Nanobody substitutions against an acyl carrier protein

The target is the acyl carrier protein of Desulfomonile tiedjei, from a family of small proteins that carry growing acyl chains. The site is mostly helical and strongly acidic, with a few hydrophobic side chains among the carboxylates.

Target sequence: MDDIESRVVELVAEVLVDVNKENIQLSSKIVEDLGAESLDIYDMIALLEDEFGMEITDEQVEKIQTVQDVADFIRQQKAS

Starting nanobody (VHH): QVQLVESGGGSVQAGGSLRLSCVASGDIRRYHRMGWFRQAPGKEREGVAALGWEDGSTYYADSVKGRFTVSLDNAKNTVYLQMNSLKPEDTALYYCAAGLFSGKRAFLPERYRYWGQGTQVTVSA

The predicted pose of the binder on its target:
Amino acid sequence: MDDIESRVVELVAEVLVDVNKENIQLSSKIVEDLGAESLDIYDMIALLEDEFGMEITDEQVEKIQTVQDVADFIRQQKAS
Amino acid sequence: QVQLVESGGGSVQAGGSLRLSCVASGDIRRYHRMGWFRQAPGKEREGVAALGWEDGSTYYADSVKGRFTVSLDNAKNTVYLQMNSLKPEDTALYYCAAGLFSGKRAFLPERYRYWGQGTQVTVSA
Repeated sequence: MDDIESRVVELVAEVLVDVNKENIQLSSKIVEDLGAESLDIYDMIALLEDEFGMEITDEQVEKIQTVQDVADFIRQQKAS
Repeated sequence: QVQLVESGGGSVQAGGSLRLSCVASGDIRRYHRMGWFRQAPGKEREGVAALGWEDGSTYYADSVKGRFTVSLDNAKNTVYLQMNSLKPEDTALYYCAAGLFSGKRAFLPERYRYWGQGTQVTVSA
């Protein structure tokens, strides 16, 4: 797991306090597998924006389903 | 893990002033933003003012600009809403809230995780 992926997993575990960090996989669906609710998603977005110095639009949030989707999005933004 | 307690509500005549206080306790992070919302009977909860805890940025609804001022006393973990030139349409239950968000979303109640119990403000003509 690279640095971006590891940080994303840590941030997800920080927001979803009932989820074991060890059980978070890149393929995990944030809502369906990890049980995130809308407020959890917004908290994750705010932490990601601060951590990686980016702005994530509502349209971009709608396209994110898995932990890997988050990591891929961050990679794309950093490569631009 | 954050608790918010409002105070300072009451009844005043139009043109009067009130200062609301919101004391925050628990794990306040530097990213938290504080918002004041209000809800009149039969209406949706609406954002009034908001403040960034660390950067001191402020946001105001158009209906209160120039009349209301939000401020922070960091030593007391207390946010104030100074309400001047009050009008009857300011009558509402006022809520303090805290959440993580960018300033663009300061008035979206679904972005706030923590809420106080509310304090009533009544402005008579």

Numbering runs sequentially along each chain and follows no antibody scheme. All structures and binding effects here are computed estimates that experiments would have to confirm.

At the start, binder Y31 in CDR1 rests against target L47 and D50 and hydrogen-bonds to D50. In the binder's CDR3, L100 lies against target D43 and L47, while K104, R105, R111 and R113 form salt bridges. Each mutant is built on and compared with the best design so far, called the reference.

1. The combined Y31F, R105K, R111Y and R113F change is predicted to hurt binding. In the reference, binder R105 and R111 pair with target D58, and R113 with target D40 and D43. The substitutions remove two positive charges and the hydroxyl of binder Y31. The mutant cannot be placed reliably on the target, so lost polar contacts are a plausible cause, but no single substitution can be blamed.

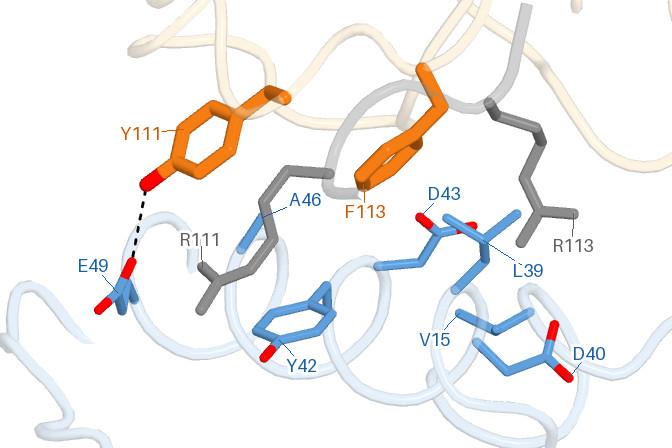
R113F and R111Y near target L39, D40, Y42 and D43, with old side chains gray, new ones orange and target residues blue. These views use one predicted model apiece and draw its polar contacts as dashes; the text counts only contacts that most of the models share.

2. The prediction for L100W is that it weakens binding. The binder's leucine fits against target D43 and L47, whereas the tryptophan mutant has no dependable bound structure. A large, rigid indole may be hard to accommodate against this helix.

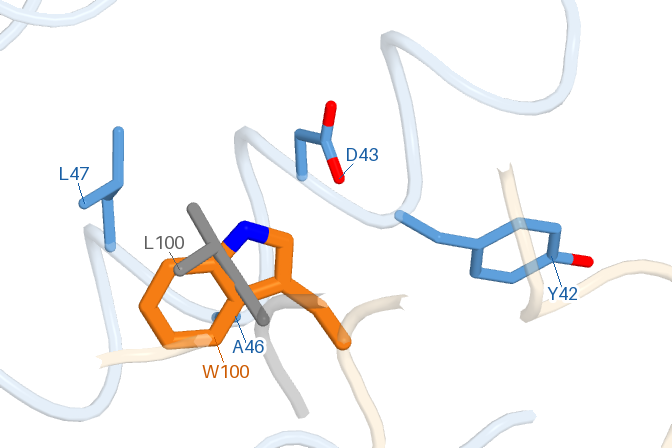
L100W with target Y42, D43, A46 and L47.

3. With F101Y, R111F and R113Y in place, binding is expected to decrease relative to the reference. Binder F101 only grazes target A46, but the two arginines pair with target D58, D40 and D43. Aromatic rings cannot replace those salt bridges, which may be why no convincing complex emerges.

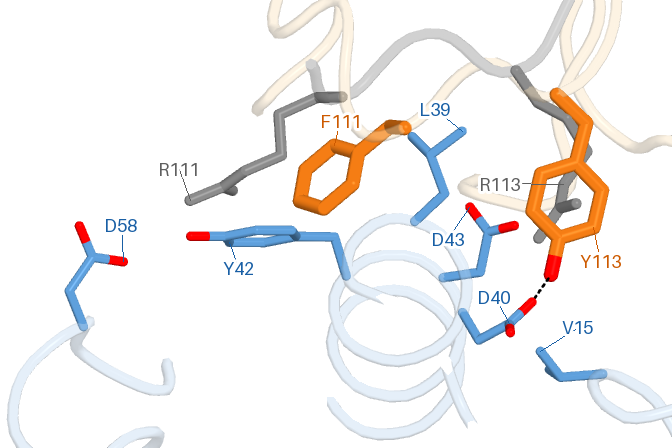
R113Y and R111F with target L39, D40, Y42, D43 and D58.

4. The R29S change seems to do essentially nothing to predicted binding. Neither side chain at this CDR1 position holds a steady contact with the target, and binder Y31 loses its packing against target D50 at no evident cost. The starting design remains the reference.

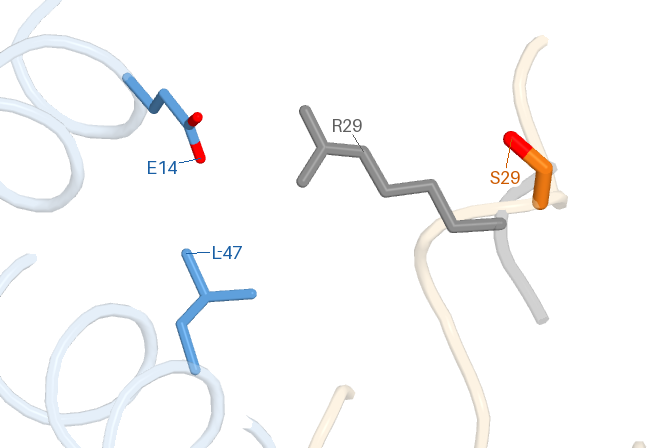
R29S with target E14 and L47.

5. The prediction for H32S, W53T, L100R and F101V together is that they help binding. Binder R100 keeps the leucine's contact with target L47 and adds a salt bridge to D43. Arginine suits such a spot, with an aliphatic stem for packing and a charged tip for the carboxylate. Binder positions 32 and 53 have no stable contact before or after, V101 gives up a marginal one with target A46, and Y31 stops packing against target D50. The salt bridge is the likeliest benefit, though it is not isolated. All four substitutions enter the reference.

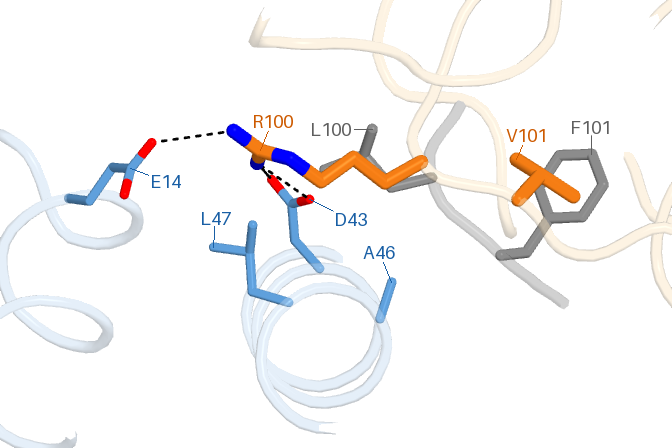
L100R and F101V with target E14, D43, A46 and L47.

6. Once R100T, R111G, Y112A and R113H are introduced, binding is expected to fall sharply. In the reference, binder R100 and R113 both pair with target D43, R111 leans on target Y42, and Y112 brushes target L39. The mutant has no reliable placement, probably because so much charge and packing surface disappear at once.

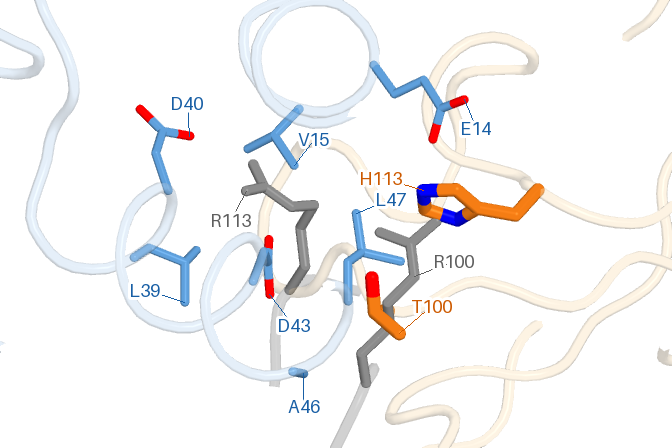
R100T and R113H with target L39, D40, D43 and L47.

7. The E54K and K104R pair seems to help in the modelled complex. Binder E54 in CDR2 has no steady partner, but K54 forms a salt bridge with target D50. Binder K104 pairs only with target E55, while R104 bridges E49 and E55, packs against E55 and hydrogen-bonds to the I56 backbone. Both the charge reversal and the broader guanidinium group could contribute, and both are carried forward.

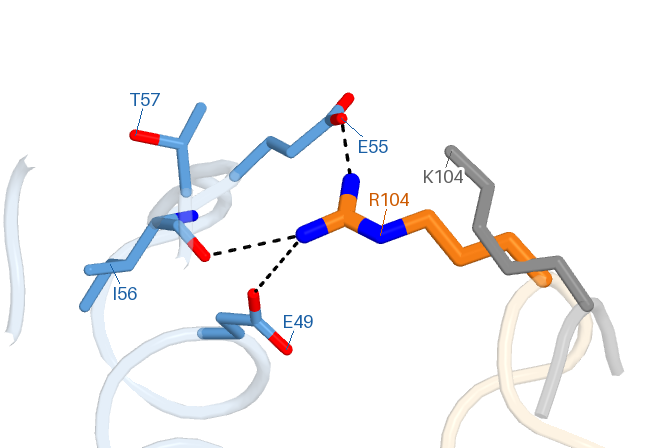
K104R with target E49, E55, I56 and T57.

8. For R113K, the prediction is a large loss of binding. Binder R113 lies against target L39 and pairs with both D40 and D43; with lysine, the binding mode becomes uncertain. Since the charge is unchanged, this single substitution suggests that arginine's reach and its ability to span two carboxylates matter here.

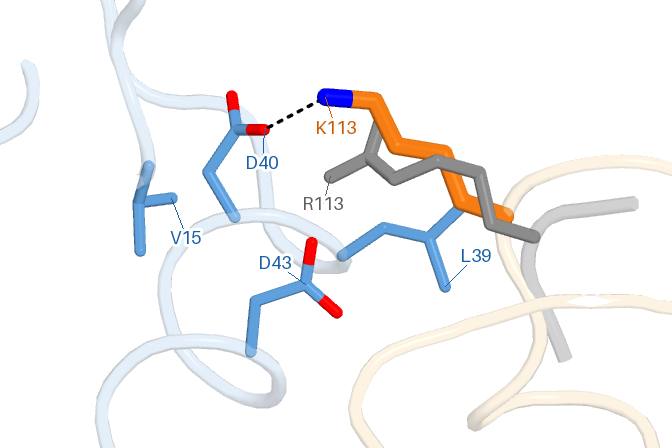
R113K with target V15, L39, D40 and D43.

9. With S102N, R105M and Y112L, binding is expected to drop far below the reference. Binder S102 and Y112 only skim target E49 and L39, whereas R105 pairs with target E49 and D58 and hydrogen-bonds to the I56 backbone. Methionine's side chain cannot do the same, making it a natural suspect, but three substitutions and no trustworthy complex leave the cause open.

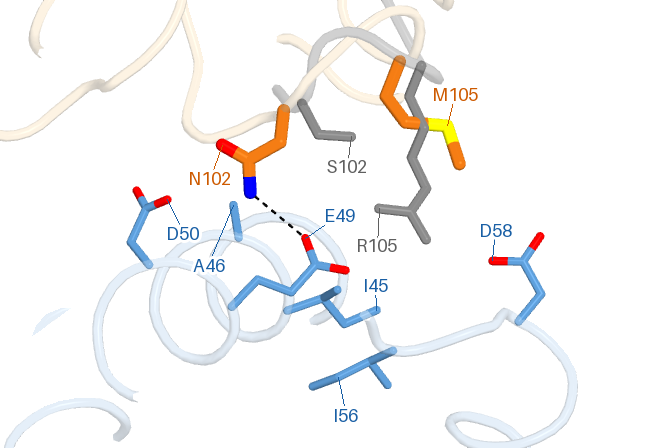
R105M and S102N with target E49, I56 and D58.

10. The G52Y and R100A change is computed to hurt binding badly. In the current reference, binder R100 pairs with target E14 and D43 and packs against D43 and L47, which alanine is too short and uncharged to reproduce. Binder G52 has no steady target contact, although tyrosine there might disturb CDR2. The mutant's position on the target is unresolved.

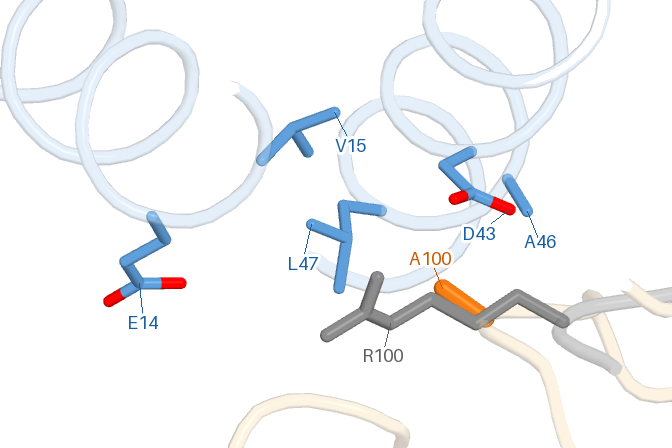
R100A with target E14, D43 and L47.

11. The prediction for R100Y with R111L is much weaker binding. Binder Y100 still packs against target D43 and L47, and L111 against target Y42, but the salt bridges to E14, D43 and D58 vanish. Elsewhere, binder R30 loses a hydrogen bond to the target E14 backbone, and R104 its salt bridge to target E55. Binder S102 gains a hydrogen bond to target E49, and R105 gains packing against Y42. Preserved packing apparently cannot offset the lost charge pairs.

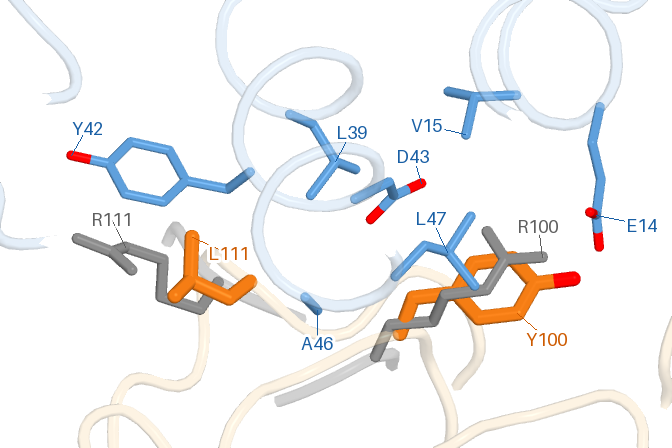
R100Y and R111L with target E14, Y42, D43 and L47.

12. Once L108E is made, binding is expected to increase relative to the reference. Neither residue at binder position 108 steadily touches the target, and binder R105 loses its salt bridge to target E49, so the contacts do not explain the gain. E108 is kept.

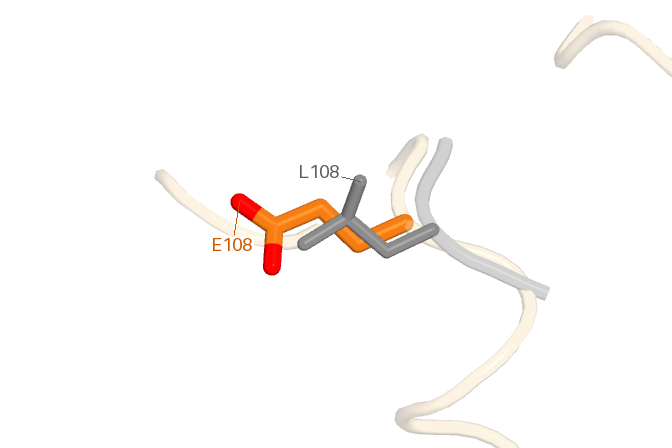
L108E, with no target residue near enough to draw.

13. The R100P change is predicted to hurt binding severely. Proline cannot supply the arginine's salt bridges to target E14 and D43, and it may also distort the CDR3 backbone. No credible complex is obtained. As a lone substitution, it supports the importance of binder R100 without separating charge from loop shape.

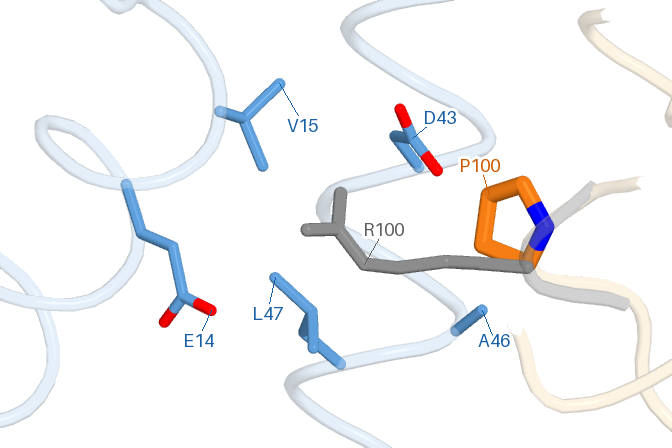
R100P laid onto the earlier design's pose, with target E14, D43 and L47.

14. For R111Y, the computed effect is weaker binding. Tyrosine keeps the arginine's packing against target Y42 but loses the salt bridge to D58. In this reference, an aromatic ring seems a poor exchange for a positive charge near that aspartate.

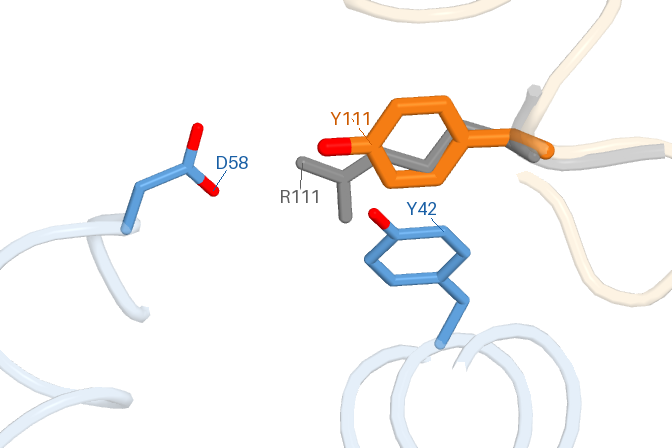
R111Y with target Y42 and D58.

15. With R105Y and R111S together, binding is expected to rise above the reference. Both binder arginines give up salt bridges to target D58, but Y105 hydrogen-bonds to it and packs against target Y42, which S111 also touches. Binder S102 gains a hydrogen bond to target E49, while R104 stops packing against target E55. The tyrosine may cover for the smaller residue at 111, so the cost of losing an arginine could depend on its neighbours. Both substitutions join the reference.

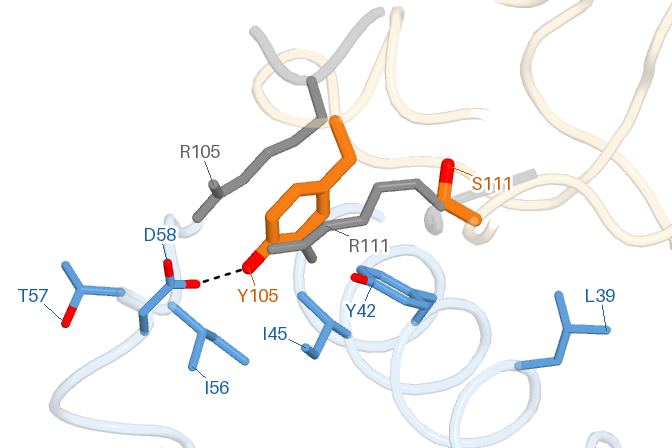
R105Y and R111S with target Y42, I45, I56 and D58.

16. The R33A change seems to do great harm to predicted binding. Binder R33 in CDR1 holds no steady target contact, yet without it the nanobody has no well-defined placement. Direct contacts offer no explanation; the arginine may support the binding loops or add general attraction to an acidic surface.

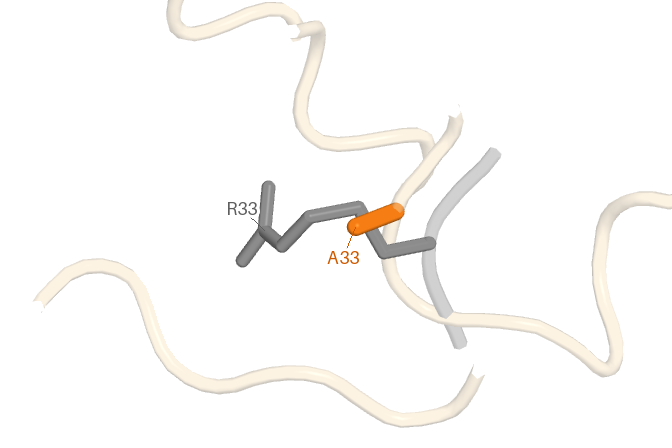
R33A, with no target residue close enough to show.

17. The prediction for S102Q, F107L and S111R is stronger binding. Binder Q102 keeps the hydrogen bond to target E49 and, being longer, also packs against A46 and E49. The restored R111 touches target Y42 as serine does, without regaining the D58 salt bridge, and position 107 has no steady contact either way. Binder R104 packs against target E55 again, while Y105 loses its Y42 packing and D58 hydrogen bond. Glutamine's added surface is a plausible but unproven cause. All three are carried forward.

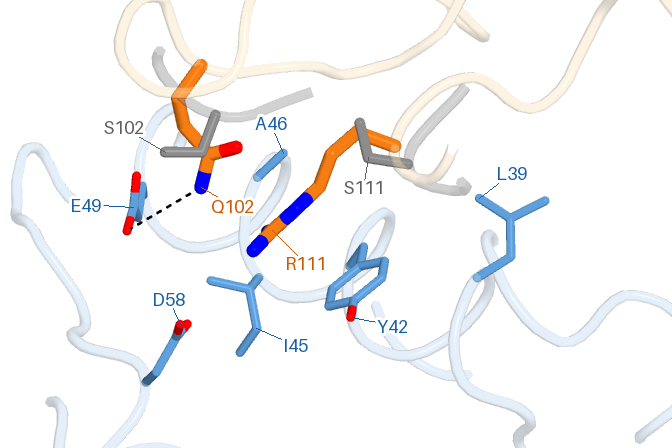
S102Q and S111R with target Y42, A46, E49 and D58.

18. Once R100N, Y105H and Y112D are introduced, binding is expected to decrease steeply. Binder Y105 and Y112 only graze target D58 and L39, but R100 holds salt bridges to target E14 and D43 that asparagine cannot form. Binder D112 also adds negative charge near an acidic surface. Either effect could account for the lack of a reliable complex.

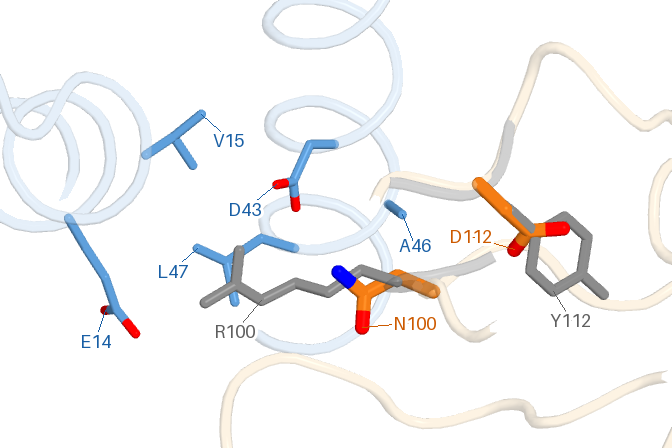
R100N and Y112D laid onto the earlier design's pose, with target E14, D43 and L47.

19. The R111D change is predicted to hurt binding greatly. Binder R111 rests against target Y42, and the aspartate mutant cannot be positioned with confidence. Because serine is tolerated here in an earlier reference, shortness alone is an unlikely cause. Repulsion from target carboxylates such as D58 fits better.

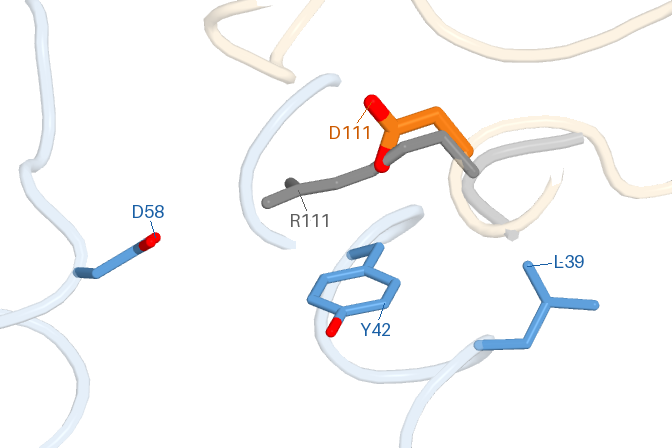
R111D laid onto the earlier design's pose, with target L39, Y42 and D58.

The best design is mutant 17, which has a confidently modelled interface and is predicted to bind far better than the start. It carries H32S, W53T, E54K, L100R, F101V, S102Q, K104R, R105Y, F107L and L108E.

Final sequence: QVQLVESGGGSVQAGGSLRLSCVASGDIRRYSRMGWFRQAPGKEREGVAALGTKDGSTYYADSVKGRFTVSLDNAKNTVYLQMNSLKPEDTALYYCAAGRVQGRYALEPERYRYWGQGTQVTVSA

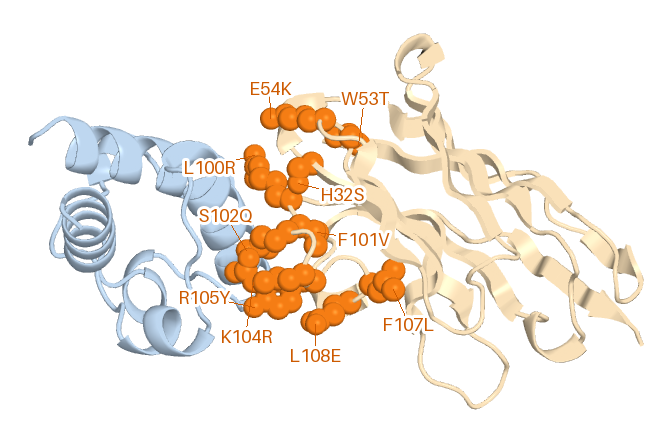
The final complex, with the target pale blue, the binder pale orange and side chains that differ from the start as orange spheres.

Against this target, the predictions favor a CDR3 whose arginines each pair with two carboxylates while also packing against the surface. Binder R100 bridges target E14 and D43 and lies against L47, R113 bridges target D40 and D43 and lies against L39, and R104 engages target E49 and E55. Around them, a long polar residue at binder position 102 meets target A46 and E49, and binder R30 hydrogen-bonds to the target E14 backbone. Binder position 111 packs against target Y42, with arginine favored and serine workable alongside Y105.

The predictions disfavor aromatic or short replacements at binder positions 100 and 113, although most of these come with other substitutions, and even lysine fares poorly at 113. They also argue against a negative charge at 111 and against removing R33, despite its lack of a steady contact. Placement appears to count for more than net charge, since R29 is dispensable and glutamate at 108 is predicted to help.